Interviewer: Let's begin with the two chains. The target is PilA from Thermus, a type IV pilin, possibly shown here as a single domain: MAFVGKTAGGRPLEANRRSSNDTIVQSYLREVQKYQEMYYGFNRRYAQNLAQLKALVPPIEDPPTNPPVTVRFVTTGVDYNREYCVVAGTNVGQYWYQATSKGVRVRTDAPATGAAPTSCDFTLY
The binder is a nanobody, numbered straight along its chain, and it starts as: QVQLQESGGGSVQAGGSLRLSCVASGSPISLYVVDWYRQAPGKQRELVAGISRIGNTDYGDFVKGRFTISRDNAKNTVYLQMDSLKPEDTAVYYCAAKYYSLYSPAKEYWGHGTQVTVSS

In silico complex, binder last:
């Protein structure tokens, strides 16, 4: 028995798949935000790498591996005594995303299949 | 919920010293990151000093070693020792207590401020 699927709501199946993968990226970045707030509470500065967040109790979990999520801390141009910037993406998603203390934002200038952003876009806030 | 009351402000001549106190009630101050901010008329509020729950500190660049933040959890109080005061330090000084956890958004509580006036 063959099943031929079309998107619910009028989107192509591939776009739905990529959008669902972007949701996984965003969910991990919200976890990063929570851990960054806890880290700040103890240190009066934000964590600059994942190892610092893993030193908390409980430690932050590793990024997802299915699909694989790449996570980068952007330190250039960011004063971690007062803010942070973490970018994340998956090559089977649509875009890279960034997180700061002010929220998670899509980087529409950074397709998921391209390189991770090397700068933070604070104009998105 | 914590309530904060600043005290210790006043008038002093340049080169003098003041000690500000931020006394907490309704909650133990030990649960909070505590910051001191200041705001002069026509200027943006700026960080003066902050102290973590475990005693790590940070200072605004303009402080240049002249101010010291400390906490005394037994007295439910955070202090700002201000030495070598300059007229540029004239402002209203506020303490803020900030609660950080994995389970809820950070919560901020503010005092009403204390005036510091440094005359030349």
């Amino acid at each position: 028995m063959a099943f031929v699927g079309k998107t619910a709501g009028g989107r192509p199946l591939e776009a739905n798949r990529r959008s669902s993968n972007d949701t996984i990226v965003q969910s991990y970045l919200r976890e990063v935000q929570k851990y960054q707030e806890m880290y700040y509470g103890f240190n009066r500065r934000y964590a600059q790498n994942l190892a610092q967040l893993k030193a908390l109790v409980p430690p932050i979990e590793d990024p997802p591996t299915n699909p694989p999520v790449t996570v980068r801390f952007v330190t250039t141009g960011v004063d971690y005594n007062r803010e942070y910037c973490v970018v994340a993406g998956t090559n089977v998603g649509q875009y890279w995303y960034q997180a700061t203390s002010k929220g998670v934002r899509v980087r529409t200038d950074a397709p998921a299949t391209g390189a991770a952003p090397t700068s933070c876009d604070f104009t998105l806030y | 919920q914590v309530q904060l009351q600043e005290s210790g402000g006043g008038s002093v001549q340049a080169g003098g010293s003041l000690r500000l106190s931020c006394v907490a009630s309704g909650s133990p101050i030990s649960l909070y990151v505590v910051d001191w901010y200041r705001q002069a008329p026509g200027k943006q509020r700026e960080l003066v000093a902050g102290i973590s729950r475990i005693g790590n500190t940070d200072y605004g660049d303009f402080v240049k070693g002249r101010f010291t933040i400390s906490r005394d959890n037994a007295k439910n109080t955070v202090y700002l020792q201000m030495d070598s005061l300059k007229p540029e330090d004239t402002a209203v000084y506020y303490c803020a207590a900030k609660y950080y956890s994995l389970y809820s958004p950070a919560k901020e509580y503010w005092g009403h401020g204390t005036q510091v006036t440094v005359s030349s």
Which part of the target is at stake?

Designer: A helical patch with loops beside it. The target's Lys34, Tyr35, Met38, Tyr40, Gly41, Phe42 and Asn43 lie in helices; its Arg44, Arg45, Pro58 and Asn81 lie in loops. So the surface mixes greasy, aromatic and positively charged groups. Structures and outcomes alike are computed here; no assay stands behind them.

Interviewer: The first round makes two changes in the binder's CDR2: tyrosine in place of Ser52 and arginine in place of Tyr59. What do the old residues touch?

Designer: That can't be said, because the starting design has no reliable predicted placement on the target. With both changes, the predicted effect is strongly positive, and this version becomes the incumbent. Tyr52 now lies against the target's Phe42, Asn43 and Arg44 and hydrogen-bonds to Arg44. Arg59 makes no lasting contact. Tyrosine's larger aromatic surface probably helps, though the two changes aren't tested apart.

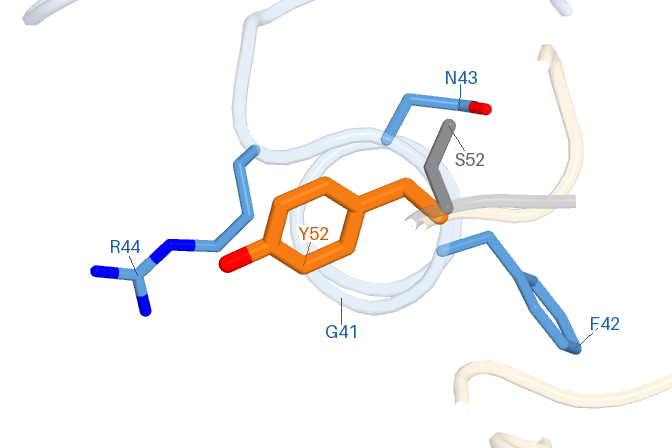
Tyrosine in place of the binder's Ser52, old side chain gray and new one orange, near the target's Gly41, Phe42, Asn43 and Arg44 in blue, with the old binder laid onto the new pose. Each close-up shows one of several predicted models, with close polar atoms joined by dashes; a bond that most other predictions lack is treated as absent in the text.

Interviewer: Next, leucine replaces Tyr52, and isoleucine replaces Leu102 in CDR3.

Designer: Tyr52 has the contacts just described. Leu102 sits in a greasy spot formed by the target's Lys34, Tyr35, Met38 and Pro58. The pair is a poorer predicted binder, so the incumbent stays. Leu52 reaches only Asn43, and Ile102 loses Pro58. Nearby, Arg53's backbone hydrogen bond with Phe42 goes, as do Ile54's packing on Asn43 and the bond from Asn56's side chain to Asn43's backbone. Asp35 gains a salt bridge with Arg44, and Arg59 a hydrogen bond to Arg44's backbone, but Lys98 now sits near that same positive charge. The losses probably outweigh the gains.

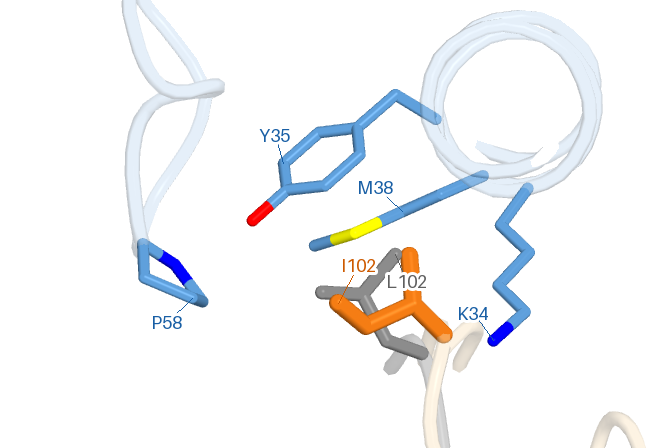
Isoleucine in place of the binder's Leu102, near the target's Lys34, Tyr35, Met38 and Pro58.

Interviewer: Now three changes to the incumbent: glutamine in place of Ile54, leucine in place of Tyr99 and threonine in place of Leu102.

Designer: Ile54 packs on the target's Asn43, Tyr99 on its Phe42, and Leu102 fills the greasy spot. The predicted effect is strongly negative, and nothing carries forward. The model finds no dependable placement, so the new contacts can't be read. All three changes trim hydrophobic or aromatic character, which may be the cause, but the blame can't be divided.

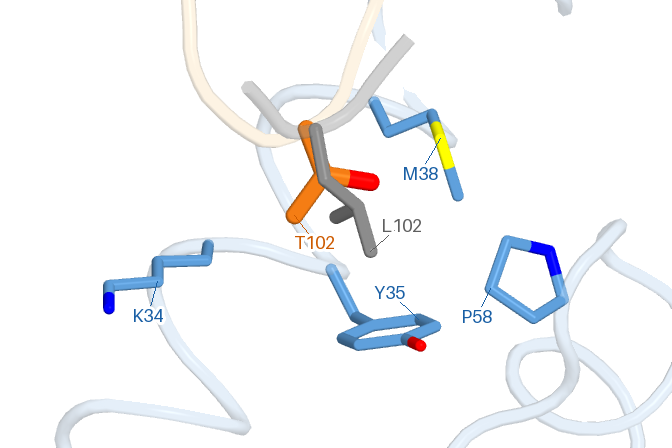
Threonine in place of the binder's Leu102, near the target's Lys34, Tyr35, Met38 and Pro58.

Interviewer: The next round puts phenylalanine in place of Val33 in CDR1 and arginine in place of Tyr99.

Designer: Both old residues rest on the target's Phe42. This is a far poorer predicted binder, and the incumbent holds. Again no trustworthy pose emerges. Arginine swaps an aromatic ring for a charge beside Phe42, a plausible source of trouble, but the larger Phe33 could share in it.

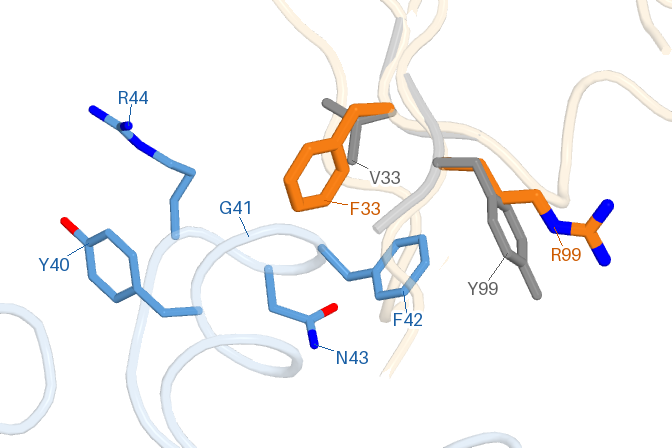
Phenylalanine in place of the binder's Val33 and arginine in place of its Tyr99, laid onto the earlier design's pose, near the target's Tyr40, Gly41, Phe42, Asn43 and Arg44.

Interviewer: Methionine in place of Arg53, isoleucine in place of Tyr100 and valine in place of Leu102?

Designer: Arg53 packs on the target's Phe42 and bonds to it backbone to backbone. Tyr100 covers Gly41 and Phe42, and Leu102 has its usual four neighbors. The three together have a strongly negative predicted effect, so they are dropped. The pose is too uncertain to show what replaces those contacts. Isoleucine lacks Tyr100's aromatic ring, which may matter, though no single change is isolated.

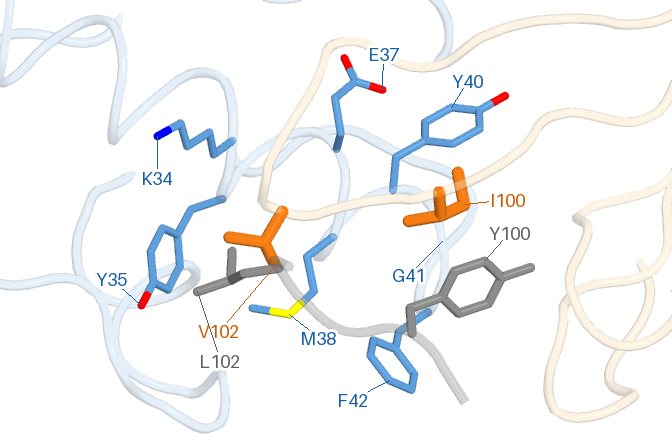
Valine in place of the binder's Leu102 and isoleucine in place of its Tyr100, near the target's Lys34, Tyr35, Glu37, Met38, Tyr40, Gly41 and Phe42.

Interviewer: The following round has serine in place of Tyr52 and proline in place of Tyr100.

Designer: Tyr52 touches the target's Phe42, Asn43 and Arg44; Tyr100 touches Gly41 and Phe42. With both replaced, the design is a much poorer predicted binder and isn't kept. Its position on the target can't be trusted, so there are no new contacts to compare. Proline also lacks the ring of Tyr100, a possible reason, but Ser52 is a change too.

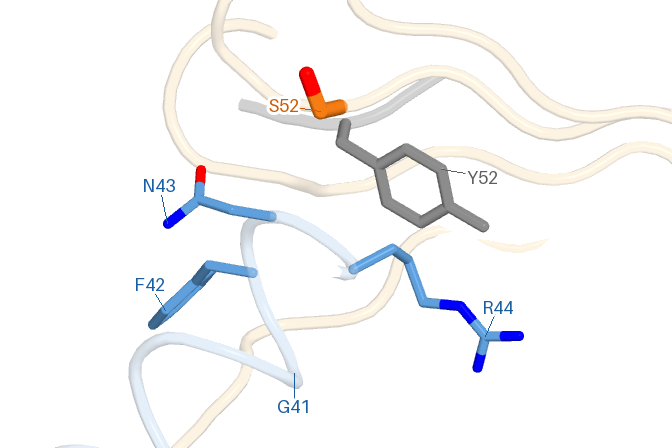
Serine in place of the binder's Tyr52, laid onto the earlier design's pose, near the target's Gly41, Phe42, Asn43 and Arg44.

Interviewer: And leucine at both of those positions, 52 and 100?

Designer: The same old contacts are at stake. Here too the predicted effect is strongly negative, and the incumbent is unchanged. No settled pose comes out. Leucine is greasy but not aromatic, so hydrophobicity alone may not be enough at 100. The round can't separate that from the change at 52.

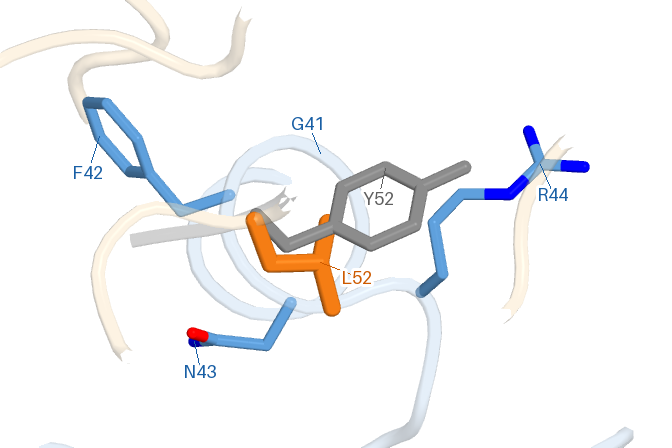
Leucine in place of the binder's Tyr52, laid onto the earlier design's pose, near the target's Gly41, Phe42, Asn43 and Arg44.

Interviewer: Then phenylalanine in place of Leu31 in CDR1, with valine in place of Leu102.

Designer: Leu31 only grazes the target's Phe42, while Leu102 packs on Lys34, Tyr35, Met38 and Pro58. The predicted effect is neutral, and the incumbent stays. Phe31 still grazes Phe42; Val102 keeps Lys34 and Tyr35 but loses Met38 and Pro58. Valine remains hydrophobic, which may be why the shorter side chain is tolerated here.

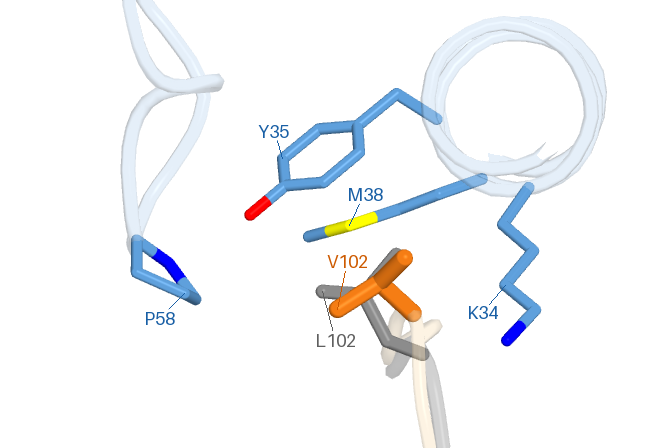
Valine in place of the binder's Leu102, near the target's Lys34, Tyr35, Met38 and Pro58.

Interviewer: Proline in place of Val33 and glycine in place of Ser104 come next.

Designer: Val33 packs on the target's Phe42; Ser104, in CDR3, has no lasting contact. This pair is a better predicted binder, and both changes go into a new incumbent. Pro33 still packs on Phe42, Gly104 touches nothing steadily, and Tyr52 gives up its contact with Phe42. Those contacts don't explain the gain, nor do they show which change brings it.

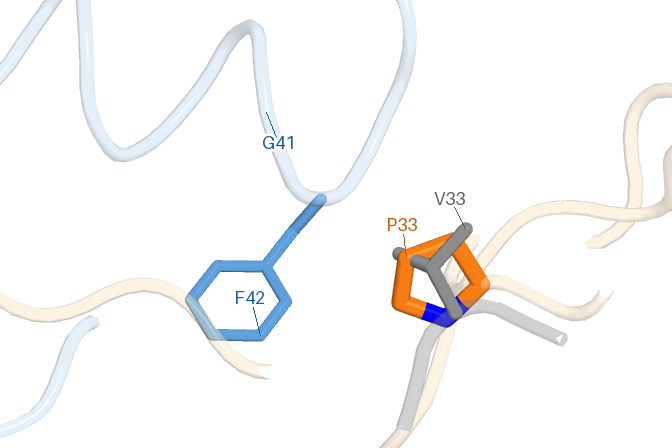
Proline in place of the binder's Val33, near the target's Gly41 and Phe42.

Interviewer: On that new incumbent, tyrosine returns in place of Arg59, and arginine replaces Tyr103 in CDR3.

Designer: Arg59 has no steady partner, and Tyr103 packs on the target's Lys34. The prediction barely moves, so neither change is adopted. Tyr59 finds no partner either. Arg103 puts a positive charge close to Lys34, normally unfavorable, yet no clear penalty appears. Perhaps this edge of the site is forgiving.

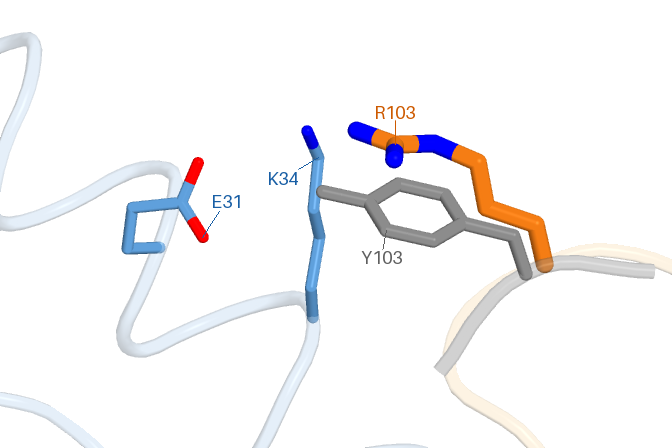
Arginine in place of the binder's Tyr103, near the target's Glu31 and Lys34.

Interviewer: Now three changes: glycine in place of Tyr52, proline in place of Ala106 and leucine in place of Lys107.

Designer: Tyr52 at this stage packs on the target's Asn43 and Arg44. Ala106 and Lys107, late in CDR3, have no steady contact. The predicted effect is positive, and all three changes join the incumbent. Gly52 merely brushes Phe42, Asn43 and Arg44, and the other two new residues stay free of the target. But Asp35 now forms a salt bridge with Arg44, and Asn56's side chain shifts its hydrogen bond from Asn43's backbone to Arg44's. Pairing opposite charges may help. So Tyr52, part of the first gain, isn't indispensable in this setting, though glycine can't claim the credit alone.

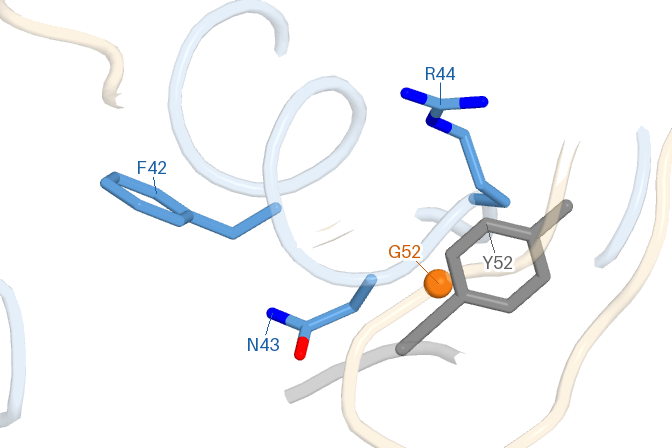
Glycine in place of the binder's Tyr52, near the target's Phe42, Asn43 and Arg44.

Interviewer: Isoleucine in place of Leu31 and asparagine in place of Asp58?

Designer: Leu31 skims the target's Phe42, and Asp58 skims Tyr40. There is no real predicted difference, so the incumbent remains. Ile31 behaves like leucine, and Asn58 lightly touches Arg44 as well as Tyr40. With such slight contacts before and after, little was probably at stake.

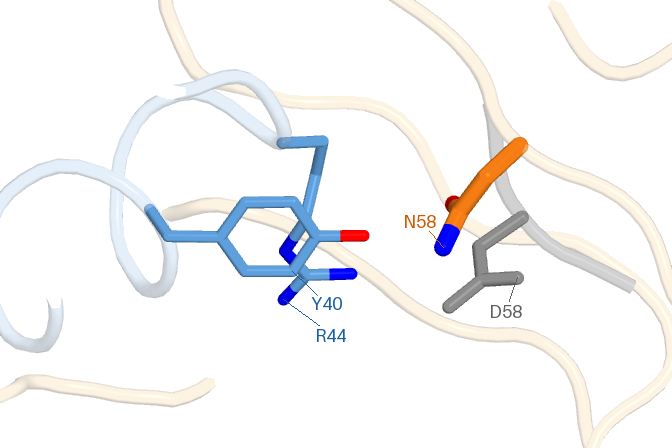
Asparagine in place of the binder's Asp58, near the target's Tyr40 and Arg44.

Interviewer: The next pair is lysine in place of Gly50 in CDR2 and phenylalanine in place of Leu102.

Designer: Gly50 lightly touches the target's Arg44; Leu102 holds its greasy spot. Together they give a far poorer predicted binder, and neither is kept. The model no longer places the binder with any assurance. Lysine brings positive charge toward Arg44, a likely problem, but bulkier Phe102 may contribute.

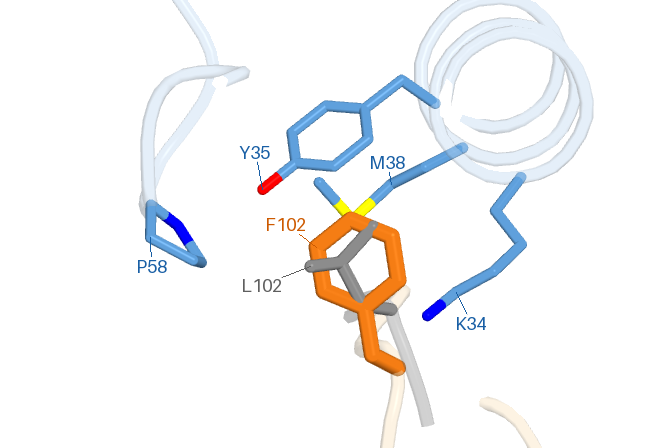
Phenylalanine in place of the binder's Leu102, near the target's Lys34, Tyr35, Met38 and Pro58.

Interviewer: What about valine back in place of Pro33, with serine in place of Gly52?

Designer: Pro33 packs on the target's Phe42, and Gly52 brushes Phe42, Asn43 and Arg44. The predicted effect is strongly negative, so proline and glycine stay. Val33 still packs on Phe42, and Ser52 packs on Asn43. Asn56's side chain returns to Asn43's backbone, and Ile54 loses Arg45. These shifts fit a decline but don't obviously account for its size.

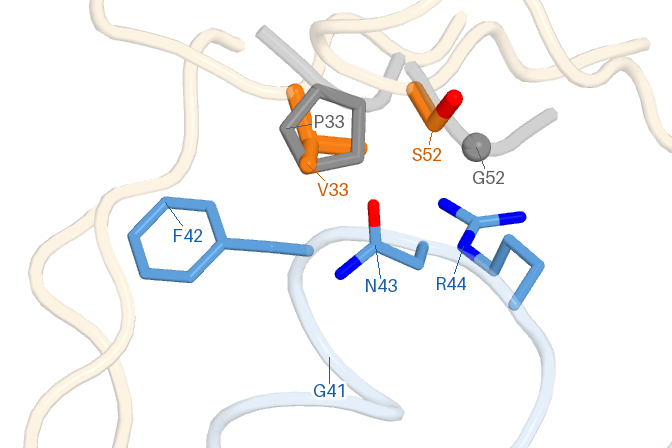
Valine in place of the binder's Pro33 and serine in place of its Gly52, near the target's Gly41, Phe42, Asn43 and Arg44.

Interviewer: Another triple: threonine in place of Ile51, arginine in place of Tyr99 and proline in place of Tyr100.

Designer: Ile51 grazes the target's Arg44, Tyr99 packs on Phe42, and Tyr100 packs on Gly41 and Phe42. The result is a much poorer predicted binder; the incumbent survives. Thr51 still grazes Arg44, but Arg99 only skims Phe42. Pro100 packs on Met38, Gly41 and Phe42, so contact alone doesn't rescue it. Ile54 loses Arg45, and Tyr103 loses Lys34. Losing two aromatic rings is a reasonable suspect, with the shares unknown.

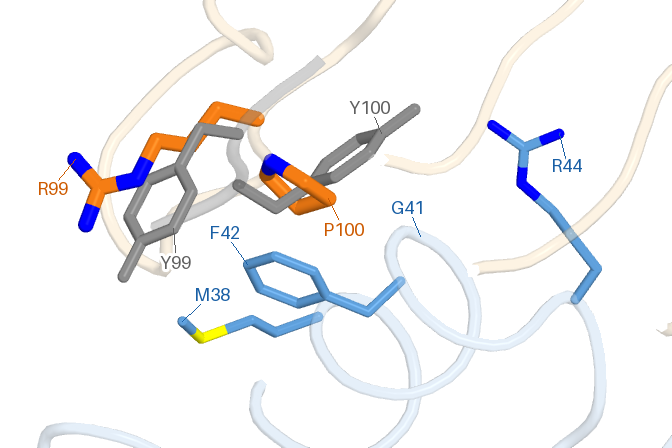
Proline in place of the binder's Tyr100 and arginine in place of its Tyr99, near the target's Met38, Gly41, Phe42 and Arg44.

Interviewer: And lysine in place of Asp35 in CDR1, with leucine in place of Tyr100?

Designer: Asp35 forms the salt bridge with the target's Arg44; Tyr100 covers Gly41 and Phe42. The predicted effect is strongly negative, and both changes are rejected. No firm pose is left to inspect. Lysine would set positive against positive at Arg44, a likely fault, but the loss of Tyr100's ring comes with it.

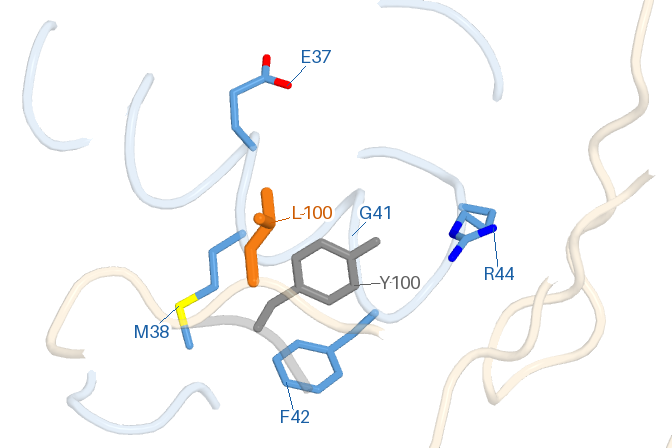
Leucine in place of the binder's Tyr100, laid onto the earlier design's pose, near the target's Glu37, Met38, Gly41, Phe42 and Arg44.

Interviewer: That completes the rounds. Which design stands best?

Designer: The one with Pro33, Gly52, Arg59, Gly104, Pro106 and Leu107. It is a far better predicted binder than the start, with moderate confidence in its interface. Its sequence is: QVQLQESGGGSVQAGGSLRLSCVASGSPISLYPVDWYRQAPGKQRELVAGIGRIGNTDRGDFVKGRFTISRDNAKNTVYLQMDSLKPEDTAVYYCAAKYYSLYGPPLEYWGHGTQVTVSS

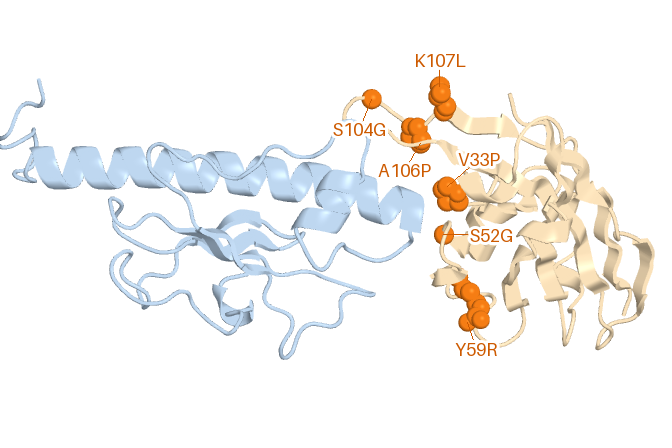
The whole final complex, target pale blue and binder pale orange, with the side chains that differ from the start as orange spheres.

Interviewer: What, then, does this target want from a binder?

Designer: The predictions favor aromatic side chains around the target's Phe42. Tyr99 and Tyr100 carry that part, and every replacement tried, whether leucine or arginine at 99, or isoleucine, leucine or proline at 100, goes with a large predicted loss. Each came with other changes, so the pattern is suggestive, not proof.

At 102, they favor a medium-sized hydrophobic residue against Lys34, Tyr35, Met38 and Pro58. Leucine is the safe choice; valine is tolerated in one pairing, while threonine and phenylalanine appear only in failing combinations.

Near Arg44, they favor a negative charge at 35 and caution against added positive charge at 35 or 50. Asn56 adds polar bonds to Arg44's backbone and to Asn81, while Arg53 and Ile54 support Phe42, Asn43 and Arg45.

Position 33 favors compact proline in the final setting. Position 52 depends on context: tyrosine accompanies the first gain, glycine a later one. Positions 31, 58, 59 and 103 look more forgiving in the changes tried. And Gly104, Pro106 and Leu107 belong to improved combinations without touching the target steadily, so their own value remains open.